Side-chain replacements in a nanobody against a four helix bundle protein

The target was a four helix bundle protein, possibly a single domain of it, and the binder was a 121-residue nanobody. All structures and binding outcomes described here were computed, not measured.

Target sequence: MAARHNFRKLTIWKEGIELAKETYSTTKIFPTSETYSLTSQMQMCAVSIPSNIAEGTAKRTGKHFLQYLDNSLGSAFEWETQLIIAFEIGYVSKETFKHLERKVQSIQGMITRFIENIEKNIS

Starting nanobody: QVQLVESGGGLVQAGGSLRLSCAASGFTSPVWRMEWYRQAPGKEREGLAFIAGNGHGTRYADSVKGRFTISRDNAKNTVYLQMNSLKPEDTAVYYCNVELRLGFLDVDSYWGQGTQVTVSA

Residues are numbered sequentially along each chain, not by an antibody scheme. The starting design sat across two neighboring stretches of the target, K28 to P31 and I84 to F97, each part helix and part loop. From CDR1, W32 and R33 met the turn around target G90. From CDR2, F50, A52 and H56 gathered around target Y91, while R59 hydrogen-bonded to the backbone of target K28 and F30. CDR3, from E99 to S109, lay along target I84, F87, E88, S93, K94 and F97.

Each candidate was made from and compared with the parent sequence, the best design up to that point. Replacements always refer to the nanobody.

1. F50Y with G103Y was computed to be unfavorable. In CDR2, the new hydroxyl allowed Y50 a hydrogen bond to the backbone of target I29, but contact with target P31 was lost. In CDR3, Y103 found no steady partner, and nearby F104 and L105 lost target I84 and F97, respectively. Either replacement could have been responsible.

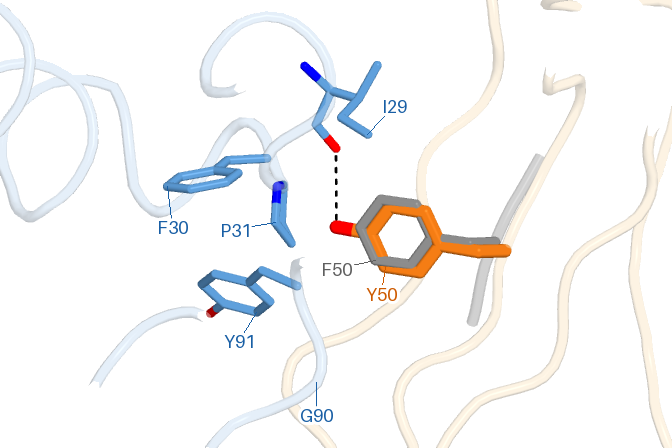
F50Y is shown with the old side chain in gray, the new one in orange, and target residues including I29, P31 and Y91 in blue. The close-ups each come from a single predicted structure, whose polar contacts are dashed; the text counts only contacts that most of the models share.

2. With G103A and D108R in CDR3, predicted affinity was lower. A103 made no lasting contact, and R108, like the aspartate before it, only grazed target K94. Nanobody R101 lost its hydrogen bond to the backbone of target E88. Stiffening the loop or placing a positive charge near a lysine may have been the cost.

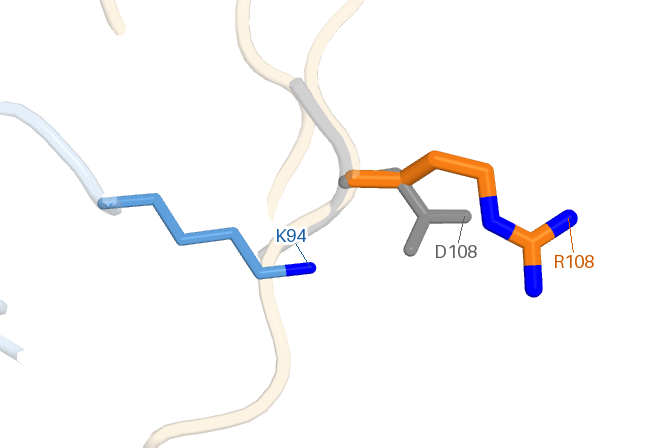
D108R is shown beside target K94.

3. A52L with L102R was predicted to be helpful. In CDR2, alanine had touched target G90 and Y91, whereas leucine kept only G90, and nanobody R59 gained contact with target T32. Position 102 in CDR3 had no steady partner before or after. These contacts did not explain the gain, but the pair entered the parent sequence.

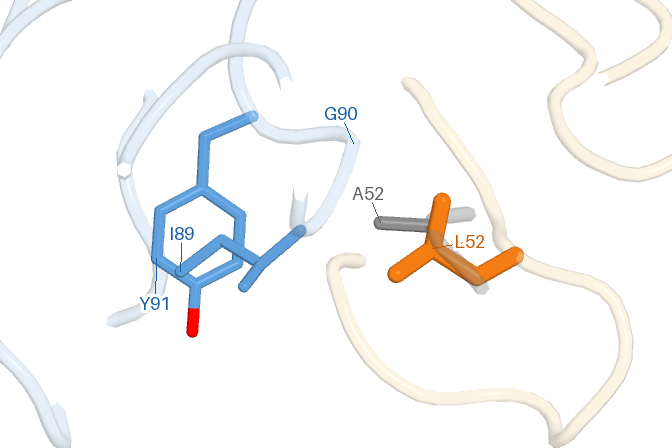
A52L is shown with target I89, G90 and Y91.

4. F104L was expected to give a weaker binder. The phenylalanine in CDR3 had rested against target I84 and E88, while leucine reached only E88, and neighboring L105 lost its side-chain contact there. The broad aromatic ring probably covered this helix surface better.

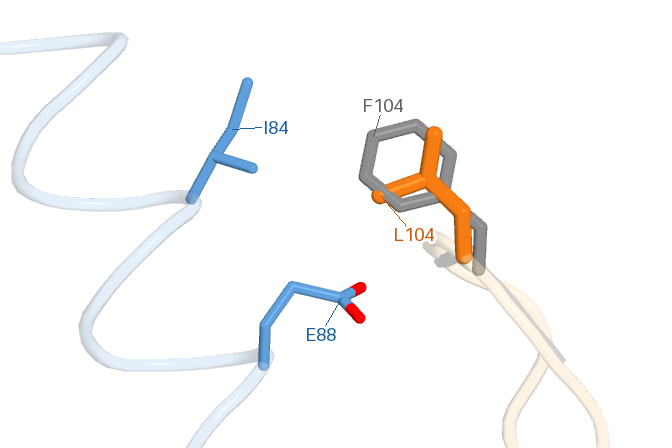
F104L is shown with target I84 and E88.

5. L105Y with S109E was computed to be strongly unfavorable. Leucine had nestled among target I84, F87, E88 and F97. Tyrosine kept the backbone bond to E88 and added a hydrogen bond to target E101, but lost side-chain contact with F87 and E88. Further along CDR3, E109 gave up the serine's contact with target K94, despite its complementary charge.

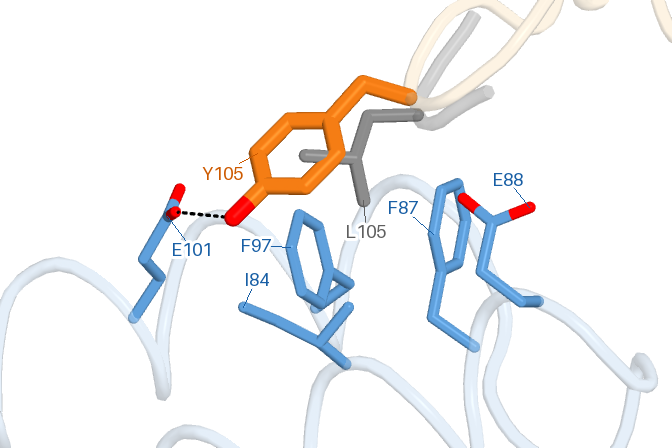
L105Y is shown among target I84, F87, E88, F97 and E101.

6. For S29G with R101K, predicted affinity was higher. Position 29 in CDR1 stayed clear of the target. In CDR3, lysine preserved the salt bridge to target E88 while shedding the arginine's backbone hydrogen bond and close packing there, suggesting that charge was the useful feature. The source of the gain was unclear, and both replacements were carried forward.

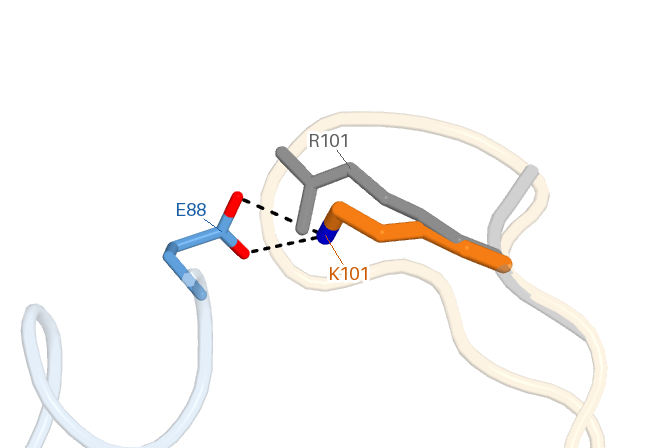
R101K is shown with target E88.

7. E99L with F104S was predicted to be very harmful. E99 had touched target S93 and hydrogen-bonded to the backbone of K94, which a leucine side chain cannot do, and serine removed the ring that had covered target I84 and E88. The candidate could not be placed reliably on the target, so its new contacts were unknown.

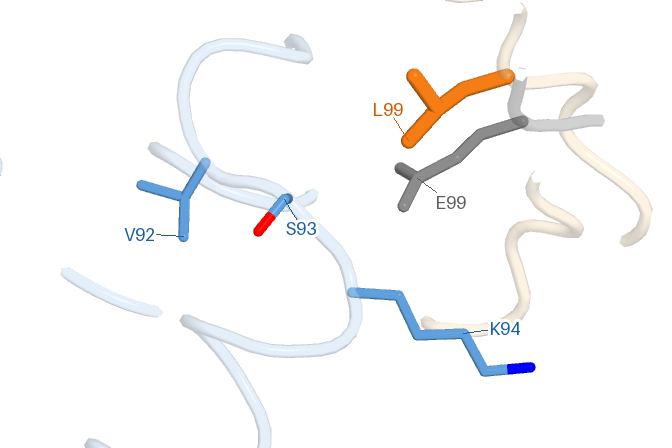
E99L is shown with target V92, S93 and K94.

8. L105N was expected to give a much weaker binder. Asparagine retained the backbone hydrogen bond to target E88 but none of the leucine's packing against I84, F87, E88 and F97. Made alone, this replacement suggested that the largely hydrophobic patch needed a nonpolar side chain to cover it.

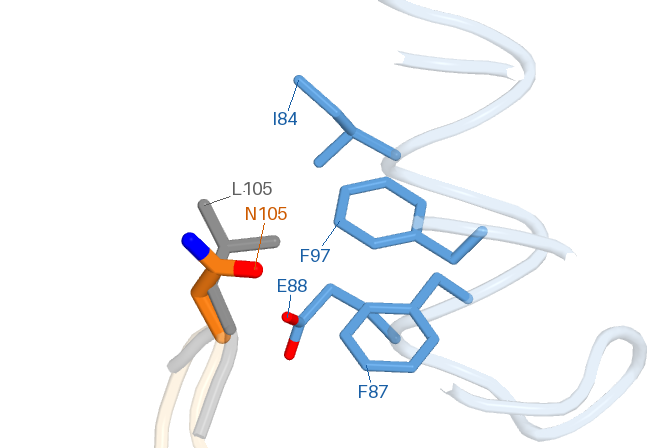
L105N is shown with target I84, F87, E88 and F97.

9. F104I with L105A gave far lower predicted affinity. Alanine still touched target F87 and F97 and kept the backbone bond to E88, but neither new residue reached target I84. Staying hydrophobic was apparently not enough when both side chains shrank.

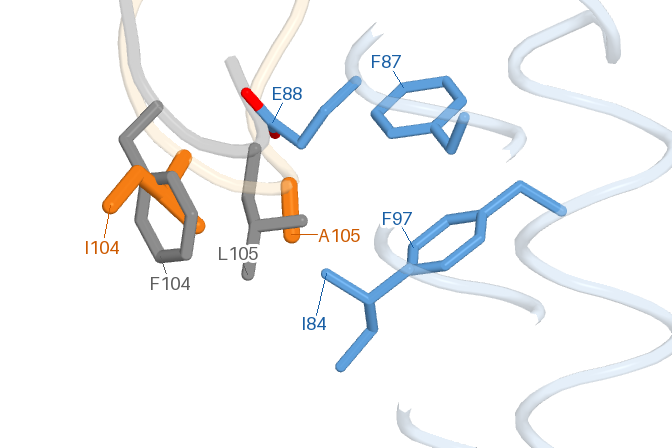
L105A and F104I are shown with target I84, F87, E88 and F97.

10. F104G with V107A was computed to be highly unfavorable. A107 kept the valine's contact with target F87 and its backbone bond to K94, but G104 lost hold of the target. Between them, L105 lost target F87 and its backbone bond to E88, hinting that this part of CDR3 had shifted.

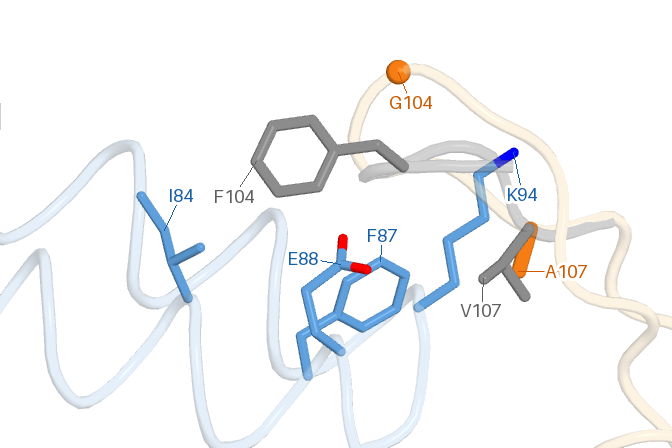
V107A and F104G are shown with target I84, F87, E88 and K94.

11. F104W with V107T was predicted to be harmful. Both preserved the earlier contacts, tryptophan with target I84 and E88 and threonine with F87 and K94, yet L105 lost target F97. The bulkier ring may have displaced its neighbor, or the threonine hydroxyl may have suited F87 poorly.

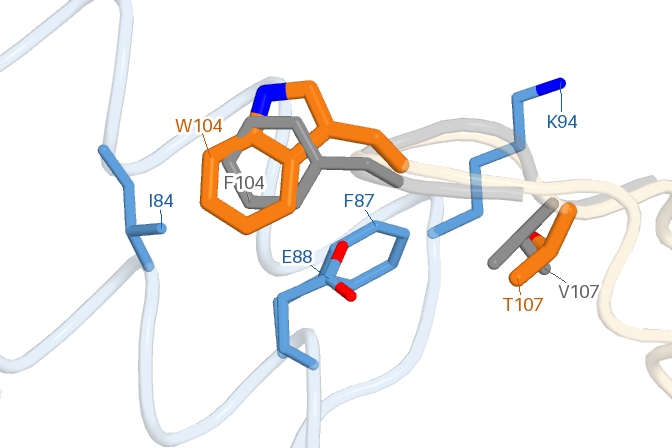
F104W and V107T are shown with target I84, F87, E88 and K94.

12. F50Y with L52I left predicted affinity about the same. Y50 again bonded to the backbone of target I29, this time losing P31 and Y91, while I52 added target Y91 to its contact with G90. The changes in CDR2 may have offset each other, and the parent sequence was retained.

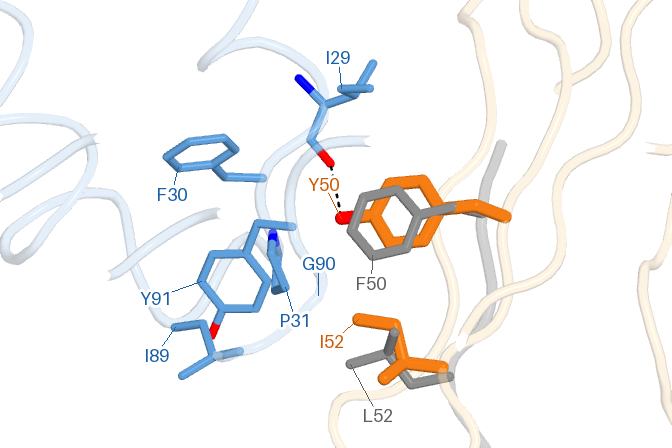
F50Y and L52I are shown with target I29, P31, G90 and Y91.

13. N97D with V107D was expected to give a far weaker binder. At the base of CDR3, D97 lost the asparagine's faint contact with target S93. D107 kept the backbone bond to target K94 and remained against F87. Holding a carboxylate against that nonpolar ring probably carried a cost for shedding water, though this replacement was not tested alone.

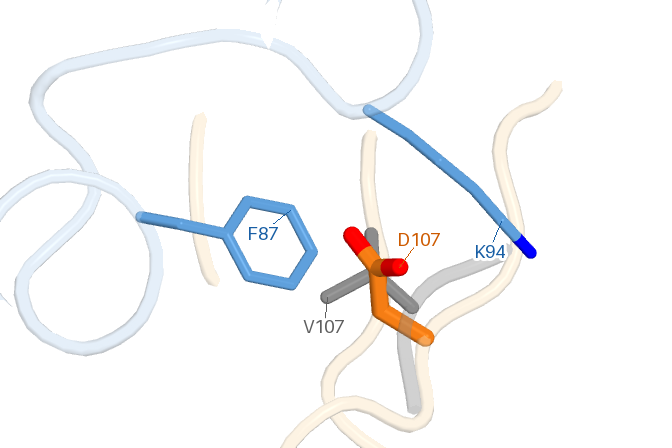
V107D is shown with target F87 and K94.

14. E99D with F104I was computed to be strongly unfavorable. Aspartate kept the charge but, being shorter, only brushed target S93 and K94 and lost the hydrogen bond to the K94 backbone. Isoleucine again missed target I84. Both losses could have come from insufficient reach.

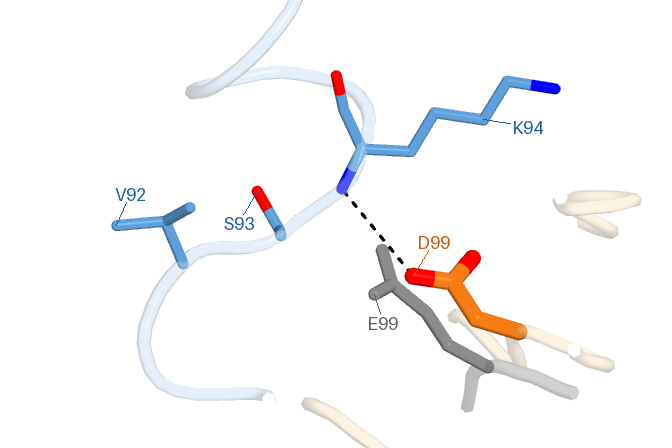
E99D is shown with target V92, S93 and K94.

15. F50V was predicted to be helpful. Phenylalanine had contacted target I29, P31 and Y91, whereas valine merely skimmed I29. However, nanobody L52 moved from target G90 onto P31 and Y91, and G53 formed a backbone-to-backbone hydrogen bond with G90. Removing the ring seemingly let CDR2 settle into a better fit. V50 joined the parent sequence.

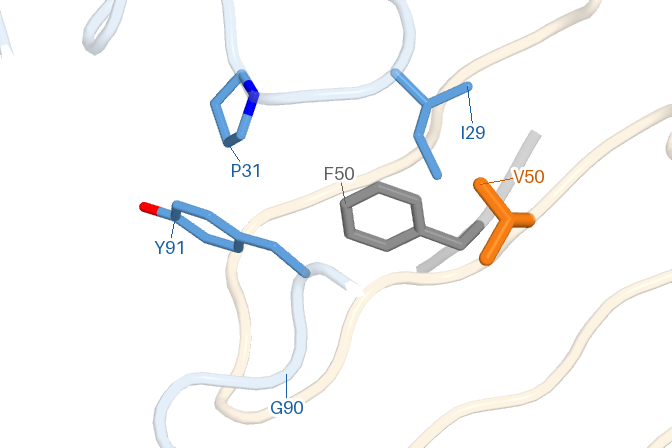
F50V is shown with target I29, P31, G90 and Y91.

16. With E99S and F104Y, predicted affinity was much lower. Tyrosine touched target E88, just as phenylalanine did in this parent sequence, but serine lost target S93 and the bond to the K94 backbone. A salt bridge between framework R45 and target E95 also disappeared. The contacts pointed toward position 99, without excluding a cost from the tyrosine.

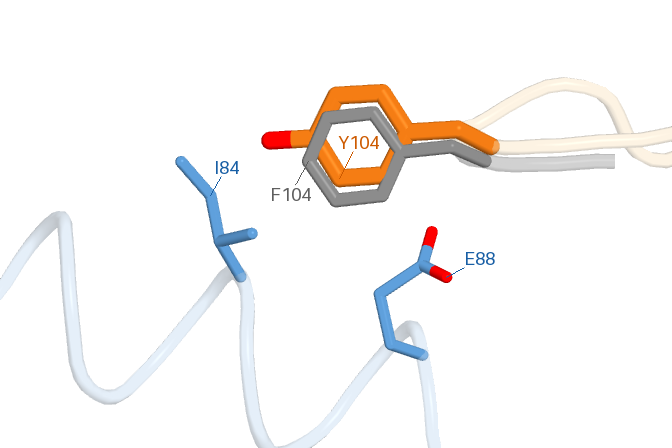
F104Y is shown with target I84 and E88.

17. L105S was computed to be unfavorable. Serine kept the backbone bond to target E88 and added another hydrogen bond to that residue, but gave up the packing against I84, F87, E88 and F97. The polar gain apparently could not repay the lost hydrophobic cover.

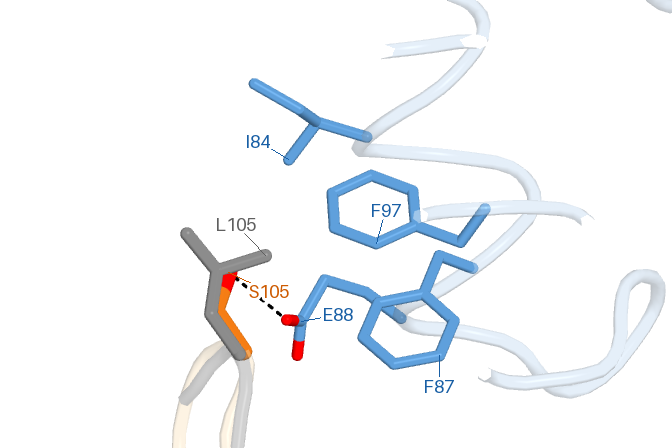
L105S is shown with target I84, F87, E88 and F97.

18. L52W was expected to give a weaker binder. Tryptophan kept target P31 and hydrogen-bonded to the backbone of G90, but it lost Y91, and nanobody G53 lost its own bond to G90. The large ring probably disturbed the close fit of CDR2.

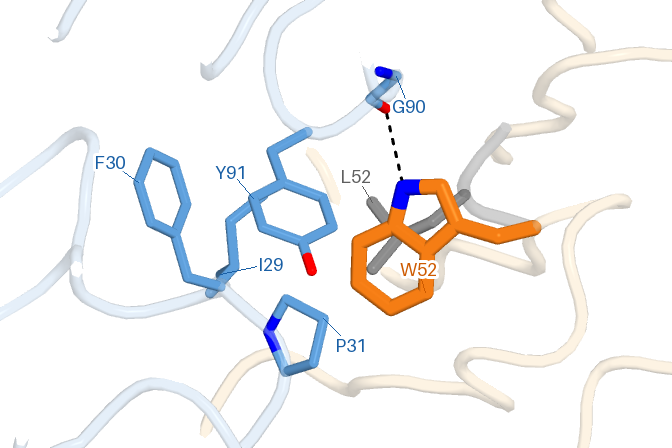
L52W is shown with target I29, P31, G90 and Y91.

The best design overall was candidate 15, carrying S29G, F50V, A52L, R101K and L102R. Its interface was modelled with confidence, and its predicted affinity was far higher than that of the starting design.

Final nanobody: QVQLVESGGGLVQAGGSLRLSCAASGFTGPVWRMEWYRQAPGKEREGLAVILGNGHGTRYADSVKGRFTISRDNAKNTVYLQMNSLKPEDTAVYYCNVELKRGFLDVDSYWGQGTQVTVSA

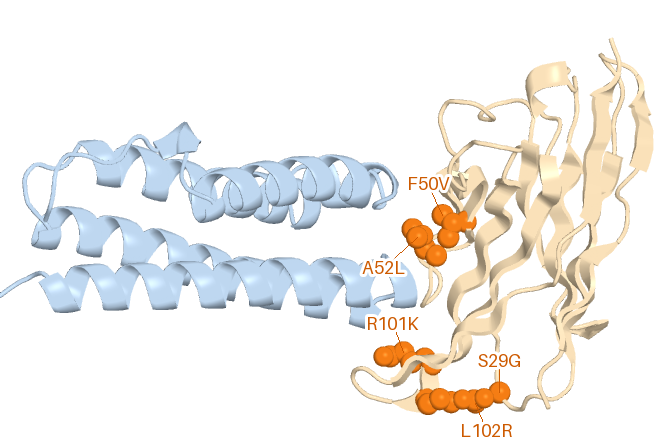
The whole final complex is shown with the target in pale blue, the nanobody in pale orange, and side chains that differ from the start as orange spheres.

For this target, the predictions favored a CDR3 that covered the hydrophobic patch of I84, F87 and F97 with leucine at 105, flanked by phenylalanine at 104 and valine at 107. They also favored glutamate at 99, long enough to reach the backbone of target K94, and a positive charge at 101 facing target E88, although these positions were only changed alongside others. In CDR2, a small valine at 50 with a medium-sized leucine at 52 suited target P31 and Y91 and let G53 bond to G90. R33 and R59, never replaced, held backbone groups around target G90 and F30.

The predictions disfavored small polar residues at 105, leucine at 104 and tryptophan at 52 and, less certainly, shorter side chains at 99 and a negative charge against target F87. New hydrogen bonds were generally not favored when they came at the expense of snug nonpolar contact.